Q: The target is small nuclear ribonucleoprotein E from Protostomia.

Target sequence: MAYQGANQKVQKVMVQPINLIFRYLQNRTRVSVWLYENVNTRIEGHIVGFDEYMNLVLADAAEVHVKRGTTKNVGTIMLKGDNITLIQSKEVPVAVPAATASSS

Starting minibinder: PNLSAEDYEKYYRMFVRYAGKFWSVWYNGISLKSVPEEDWKKFDEGLEKLKPFYVSPEEKQQYKELKDIRAWIYEQRAND

Predicted structure:
């Protein structure tokens, strides 16, 4: 395993994403979600809901265009679990994400 | 014990389904005490039935994390 981030753990056991998702919910961690169908766009936001099919509800969500770094606020959206490739925290290991708070 | 992949998927989805429901109830300011006891029994059944699938030390740590999710949800219910 290696999802990104500086602090990696070897995970060779059954995939168990609920632990990660619930941790993000509890901590209100802003996440970046990678999409199968659009590798140039990521969705950032706070996970505020989930179901057993890994469909996620994100609040304060934004489309981030990876190449140009531009951001489009999209409010509250649902992401279909089938389209989610990777979920990563925006807070670890970034000290202060002030640069991502604006439209650039 | 029946340790089939089908049973794992069944009970994992059962656990996740109810965890998601309880989170949503709590997040929207609805009393968790208003949720039928049947749902809590299913939630606990899902978790209990998953236990035999977690054998190695790494897997047991993953199971502990599921128990921590349960504990947090029950804590919110108690503080309701």

A: All structures and effects on binding here are computed rather than measured, with each outcome reflecting how a structure prediction model rates the interface.

Q: What does Glu65Tyr+Ile69Tyr do? In the binder's third helix, Glu65 hydrogen-bonds to target Asn19, and Ile69 rests against target Ile18 and Phe22.

A: This candidate scores far below the starting design, which remains the template. The model cannot place it reliably. Two aromatic rings may be too bulky against the target's helix, though either replacement could be responsible.

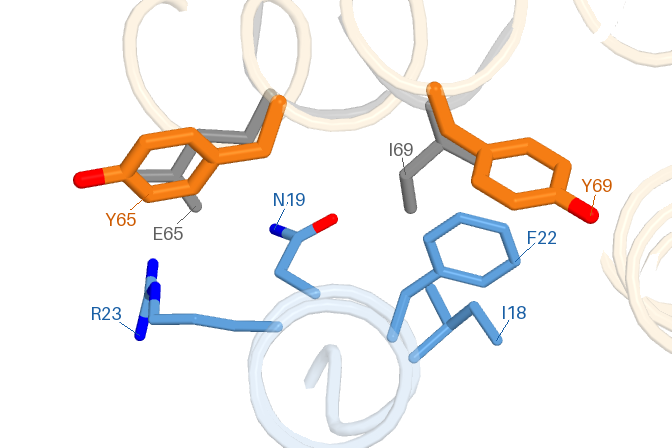
Glu65Tyr+Ile69Tyr is laid onto the template's pose, with old side chains gray, new ones orange, and target Ile18, Asn19, Phe22 and Arg23 blue. Only one of the repeated predictions is pictured each time, with dashes for its possible hydrogen bonds; the description keeps to bonds found in a majority of the models.

Q: And Gly20Tyr+Glu58Ala? Gly20, in the first helix, grazes target Phe50, while Glu58, in the third, has no steady contact.

A: It scores far below the template, with no dependable binding arrangement. Tyr20 is the likelier cause, since a large ring may not fit where glycine sits close to the target's strand.

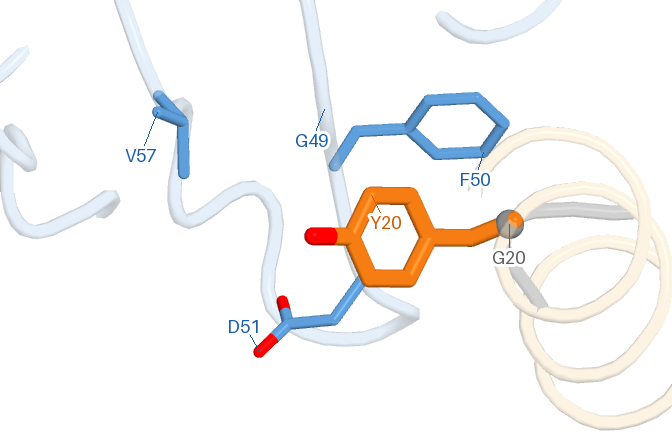
Gly20Tyr is overlaid on the template's pose beside target Gly49, Phe50, Asp51 and Val57.

Q: What about Gly20Ser alone, at that same spot near target Phe50?

A: The score is about level, so glycine stays. Ser20 settles against Phe50 while binder Ala19 loses its contact with that ring. A small side chain seems to fit, but merely trades one contact for another.

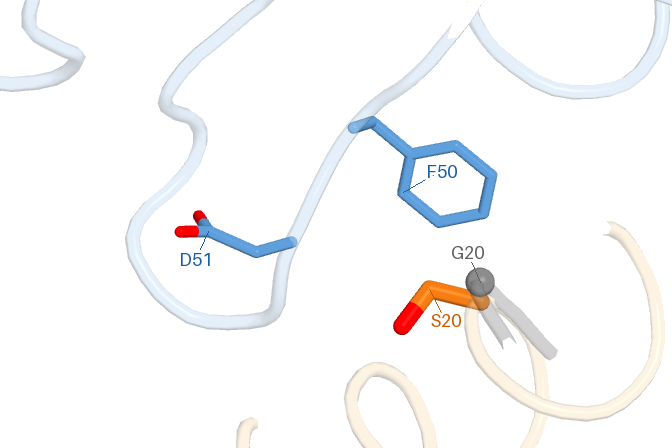
Gly20Ser is shown with target Phe50 and Asp51.

Q: Glu65Asp shortens the side chain that hydrogen-bonds to target Asn19. Does that matter?

A: It scores on a par with the template and is not kept. Asp65 still touches Asn19 and makes the hydrogen bond, suggesting that a carboxylate of either length can serve this amide.

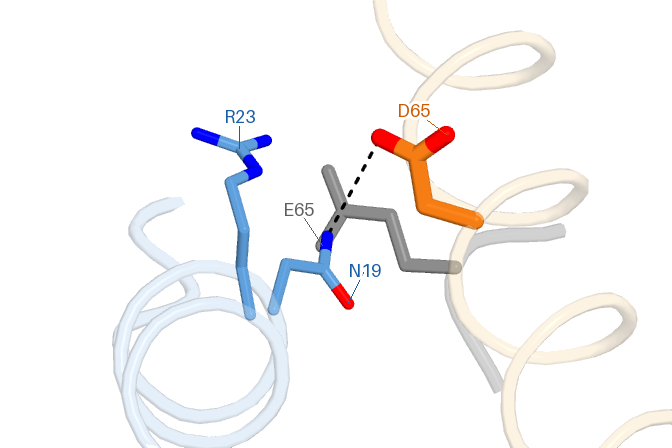
Glu65Asp appears beside target Asn19 and Arg23.

Q: How does Trp26Tyr+Pro57Glu fare? These sit in the first and third helices, and neither steadily touches the target.

A: About level, leaving the template unchanged. Neither new residue makes a lasting contact, which probably explains the indifference.

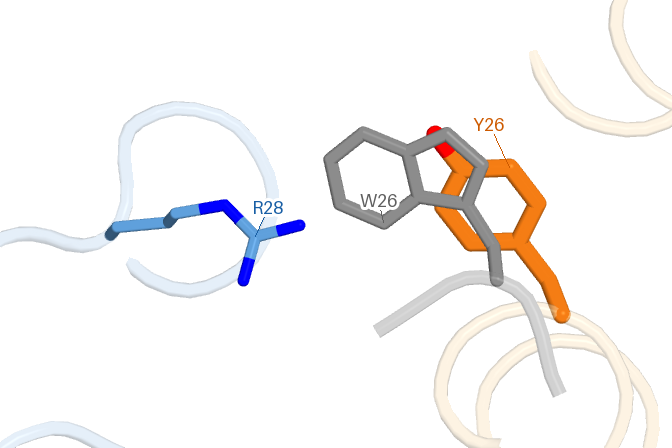
Trp26Tyr is drawn with target Arg28.

Q: Next is Gln62Asn+Trp72Asn, both in the third helix. The backbone of Gln62 hydrogen-bonds to target Gln16, and Trp72 lies against target Phe22.

A: That scores far below the template, and no reliable complex emerges. A small polar asparagine is probably a poor substitute for tryptophan's broad ring on Phe22, although the two effects are not separated.

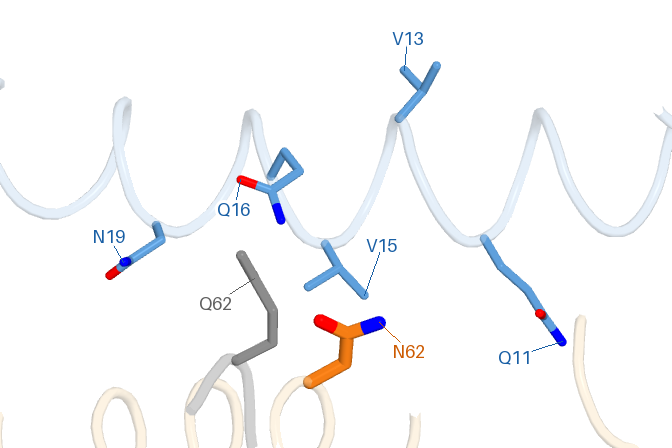
Gln62Asn is shown with target Gln11, Val13, Val15, Gln16 and Asn19.

Q: What of Tyr12Val+Glu59Ser? Tyr12, in the first helix, touches target Gln16 and Ile18 and hydrogen-bonds to the Ile18 backbone. Glu59, in the third, has no regular partner.

A: The pair scores below the template. The binder shifts, Val12 meets target Met14 instead, and binder Tyr54 loses Met14; Ser59 makes no steady contact. Valine lacks tyrosine's reach and hydroxyl, which likely costs the anchor at Ile18.

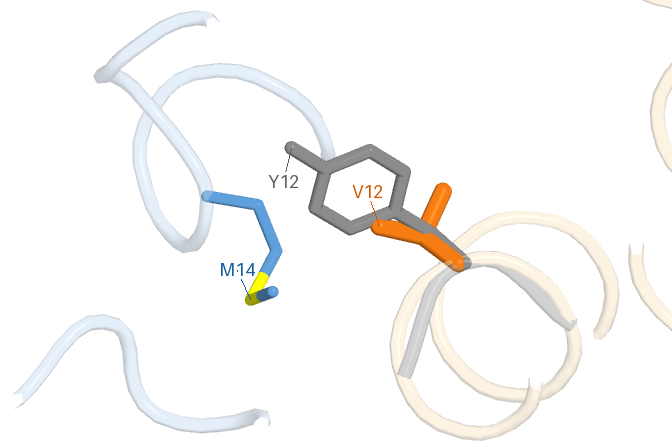
Tyr12Val is seen near target Met14, with the old binder laid onto the new pose.

Q: And Val16Asn+Trp72Gly? Val16, in the first helix, nestles among target Ile18, Phe50 and Glu52, while Trp72 covers target Phe22.

A: Its score falls far below the template's, and the model finds no convincing placement. Asparagine brings a polar group into a largely hydrophobic patch, while glycine removes a ring and can weaken a helix. Either might be enough.

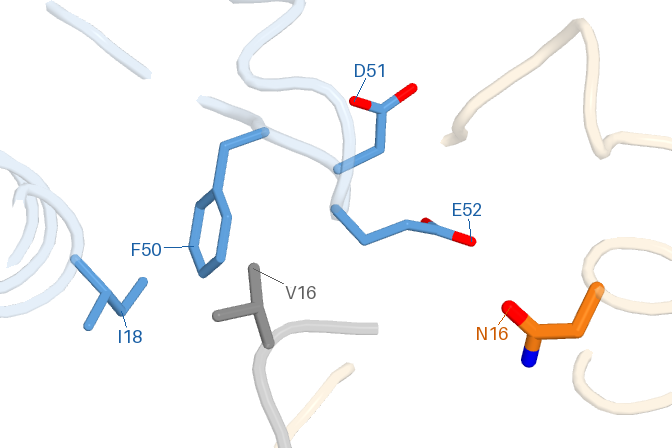
Val16Asn is superimposed on the template's pose among target Ile18, Phe50, Asp51 and Glu52.

Q: What happens with Ser24Gln? This first-helix serine has no steady contact with the target.

A: It scores above the template and takes its place. Gln24 hydrogen-bonds to the backbone of target Val48, though binder Tyr54 loses target Met14. The longer side chain apparently reaches a strand backbone that serine cannot, joining binder Trp23, which already bonds to the same residue.

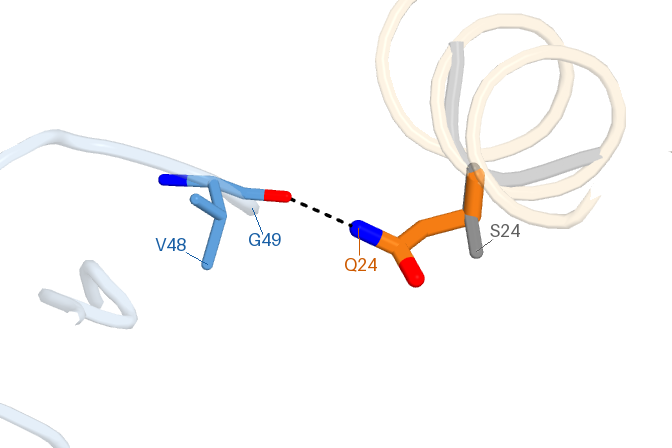
Ser24Gln is shown by target Val48 and Gly49, with the old binder laid onto the new pose.

Q: On that template, what does Ala19Leu+Gln76Lys do? Ala19, in the first helix, touches target Phe50; Gln76, in the third, touches nothing consistently.

A: This candidate scores above the template, and both replacements carry forward. Leu19 spans target Ile18, Phe22 and Phe50, while Lys76 has no steady partner. Binder Trp23, Ile69 and Ile73 give up contacts with Phe50, Ile18 and Phe22, respectively. Leucine plausibly fills the hydrophobic space between the target's helix and strand, but its share is not isolated.

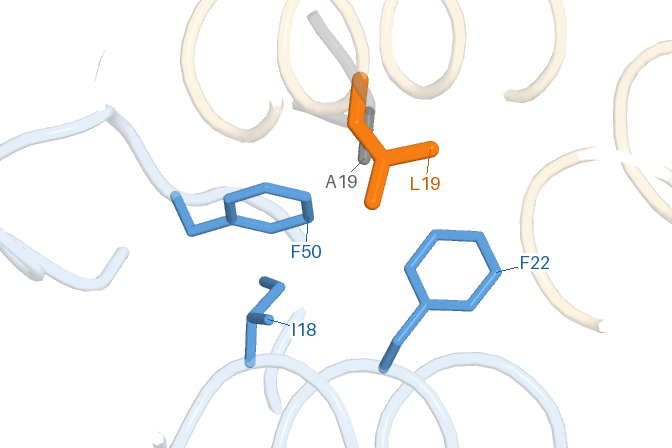
Ala19Leu is drawn among target Ile18, Phe22 and Phe50.

Q: How about Ala5Tyr+Gln62Leu? Ala5, early in the first helix, meets target Tyr3, and Gln62 now only brushes target Met14 and Asn19.

A: It scores below the template. Tyr5 still meets Tyr3, and the backbone of Leu62 hydrogen-bonds to target Gln16. These contacts do not explain the drop.

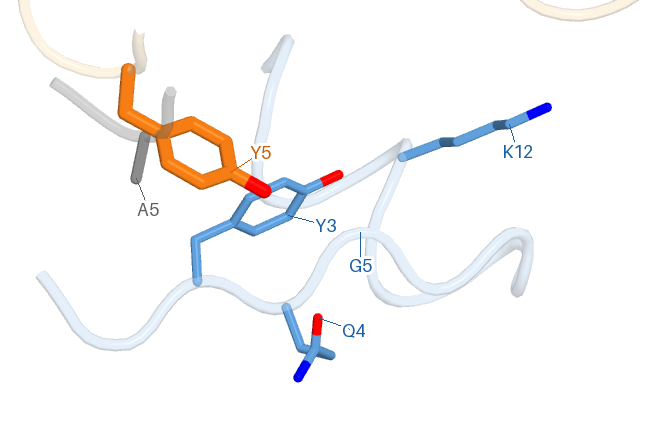
Ala5Tyr appears with target Tyr3, Gln4, Gly5 and Lys12.

Q: And Glu59Thr+Glu65Val? Glu59 has no steady contact, and Glu65 hydrogen-bonds to target Asn19.

A: Together they score far below the template. Val65 touches Asn19 without the hydrogen bond, Thr59 skims target Gln11, and binder Trp23 regains target Phe50. Since aspartate is tolerated at 65, losing the polar partner for Asn19 is a reasonable suspect. Both new residues are also beta-branched, which may strain the helix.

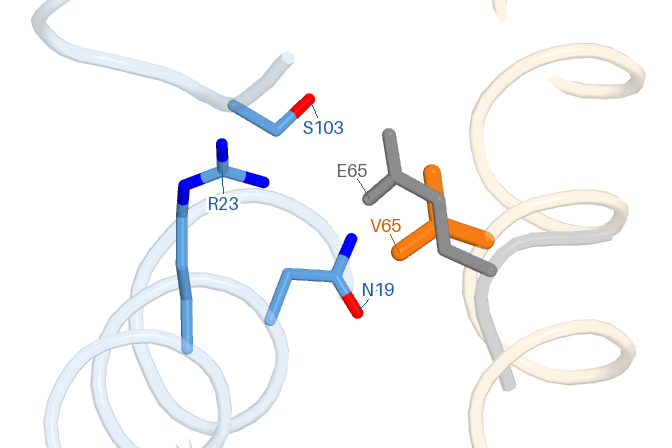
Glu65Val is shown with target Asn19, Arg23 and Ser103.

Q: What does Val16Lys+Gln62Val give? Val16 now contacts target Ile18, Phe50, Glu52 and Met54, while Gln62 lightly touches target Met14 and Asn19.

A: A score far below the template's, without a trustworthy pose. Despite the nearby Glu52, a long charged lysine probably suits this snug, mostly nonpolar site badly. Val62 may contribute too.

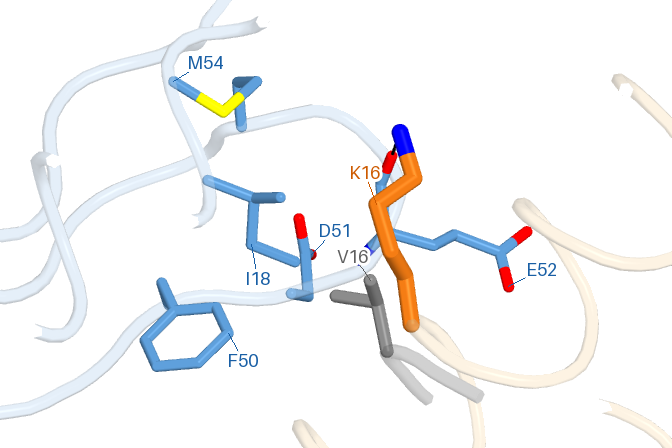
Val16Lys is pictured among target Ile18, Phe50, Asp51, Glu52 and Met54.

Q: What about Tyr12Trp alone? In this template, Tyr12 lies against target Gln16, Pro17, Ile18 and Met54 and bonds to the Ile18 backbone.

A: It scores far below the template. Trp12 touches target Val13, Ile18 and Met54, but the hydrogen bond is gone and the binder moves. Binder Val16 loses Met54, Leu19 loses Ile18, and Tyr54 loses its bond to target Gln16. The site seems to need tyrosine's particular shape and hydroxyl, beyond just an aromatic ring.

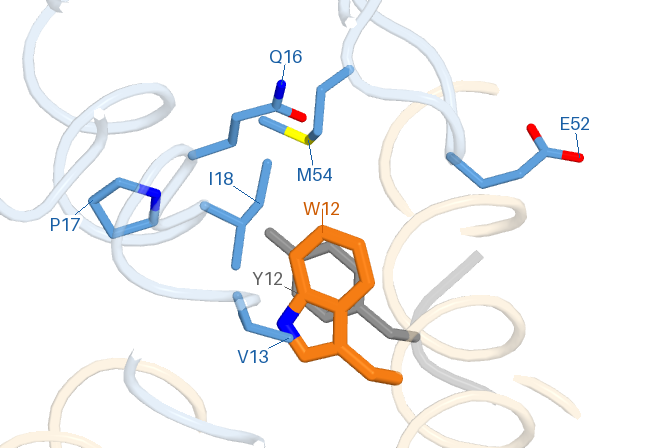
Tyr12Trp is drawn with target Val13, Gln16, Pro17, Ile18, Glu52 and Met54.

Q: How does Arg17Glu+Leu66Val compare? Arg17, in the first helix, leans on target Glu52, and Leu66, in the third, on target Gln16.

A: The candidate scores far below the template, and its placement is uncertain. Reversing the charge beside Glu52 could cause repulsion, and the shorter valine may miss Gln16. The pair cannot tell these apart.

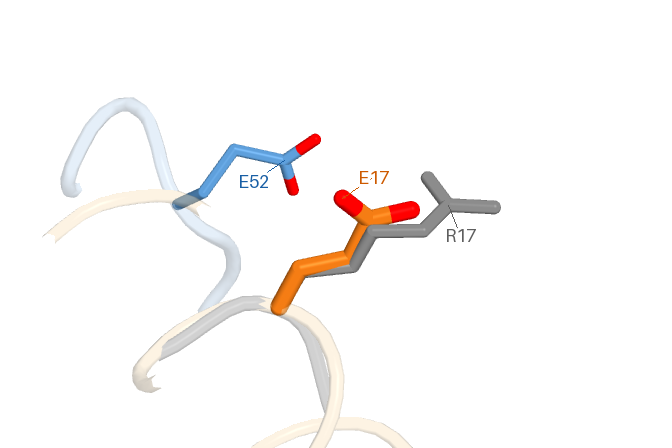
Arg17Glu is laid onto the template's pose next to target Glu52.

Q: And Ala5Tyr+Trp72Gln? Ala5 touches target Tyr3, and Trp72 sits against target Phe22 and Gln26.

A: This one scores far below the template, with no reliable pose. Every candidate lacking Trp72 has fared this way, which suggests its ring matters on Phe22, although each carries a second replacement.

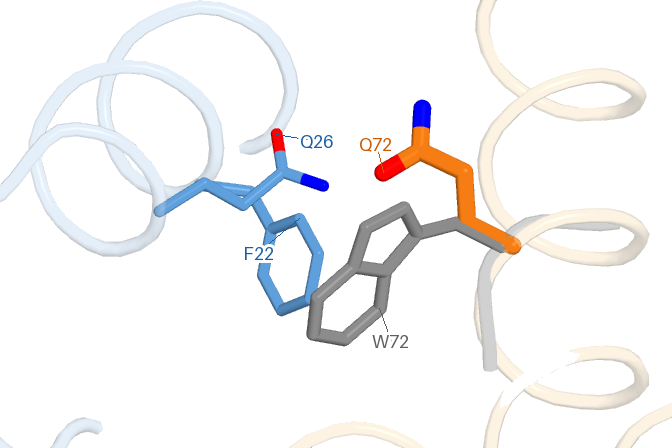
Trp72Gln is overlaid on the template's pose by target Phe22 and Gln26.

Q: What does Tyr12Lys do, replacing the ring that contacts target Gln16, Pro17, Ile18 and Met54 and bonds to the Ile18 backbone?

A: It scores below the template. Lys12 keeps only a contact with Ile18, without the hydrogen bond. Binder Leu66 picks up Ile18 as Leu19 loses it, and Tyr54 loses its bond to target Gln16. A flexible chain apparently supplies only part of what tyrosine does.

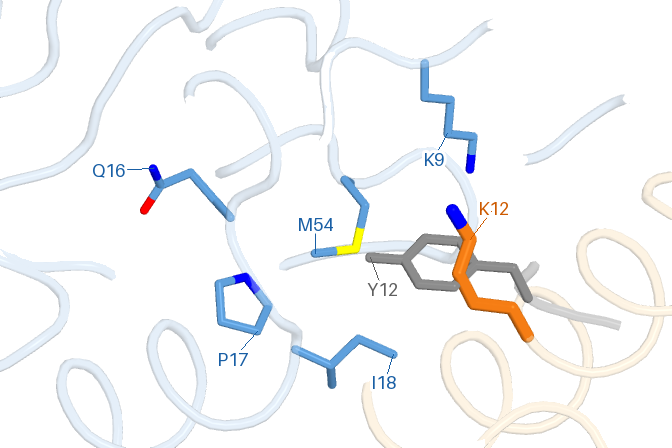
Tyr12Lys appears with target Lys9, Gln16, Pro17, Ile18 and Met54.

Q: What of Leu19Phe+Phe53Leu? Leu19 touches target Ile18, Phe22 and Phe50; Phe53, in the second helix, has no steady contact.

A: The result is far below the template. Phe19 keeps the same partners, and Leu53 gains none. Binder Ile69 regains Ile18, but Trp23 loses Phe22 and Trp72 loses target Gln26. The larger ring may crowd the tryptophans, or Leu53 may disturb the binder's own fold.

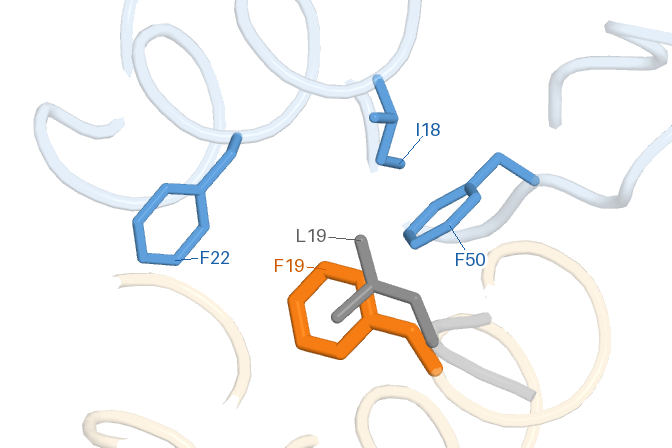
Leu19Phe is shown among target Ile18, Phe22 and Phe50.

Q: How does Gln62Glu+Asp68Glu do? In the third helix, Gln62 just grazes target Met14 and Asn19, and Asp68 has no regular contact.

A: It scores above the template and replaces it. Neither glutamate steadily touches the target. Binder Phe15 gains target Ile18, while Tyr54 loses its bond to target Gln16. The contacts offer no clear explanation, though glutamate favors a helix more than aspartate does.

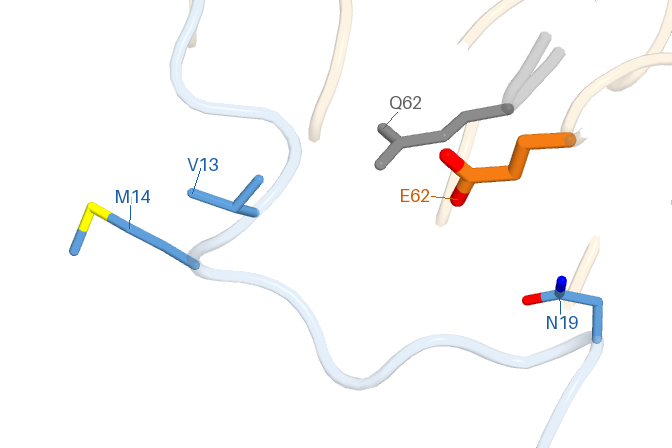
Gln62Glu is drawn with target Val13, Met14 and Asn19.

Q: Which design is best overall?

A: The one carrying Ala19Leu+Ser24Gln+Gln62Glu+Asp68Glu+Gln76Lys. It scores far above the starting design, and its interface is confidently predicted.

Final sequence: PNLSAEDYEKYYRMFVRYLGKFWQVWYNGISLKSVPEEDWKKFDEGLEKLKPFYVSPEEKQEYKELKEIRAWIYEKRAND

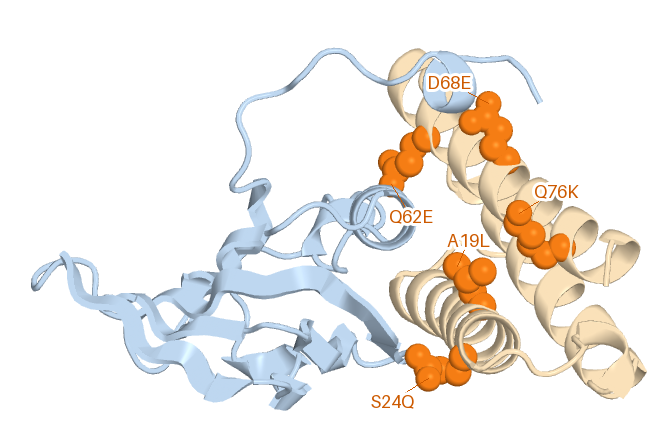
The whole final complex is shown with the target pale blue, the binder pale orange, and side chains that differ from the start as orange spheres.

Q: What does this target want from a binder?

A: The predictions favor well-fitted hydrophobic cover for target Ile18, Phe22 and Phe50. On the binder, that means compact Val16, medium-sized Leu19, and Trp23, Ile69 and Trp72 around Phe22, though much of the evidence comes from paired replacements, and Trp23 is never varied.

Around that patch they favor hydrogen bonds: binder Tyr12 to the target's Ile18 backbone, Trp23 and Gln24 to its Val48 backbone, and glutamate or aspartate at 65 to its Asn19. They also favor keeping binder position 20 small and Arg17 beside target Glu52.

The changes they suggest avoiding are replacing Tyr12, putting polar or charged residues at 16, removing the ring at 72, placing an acid at 17, and adding aromatic bulk at 19, 20, 65 or 69.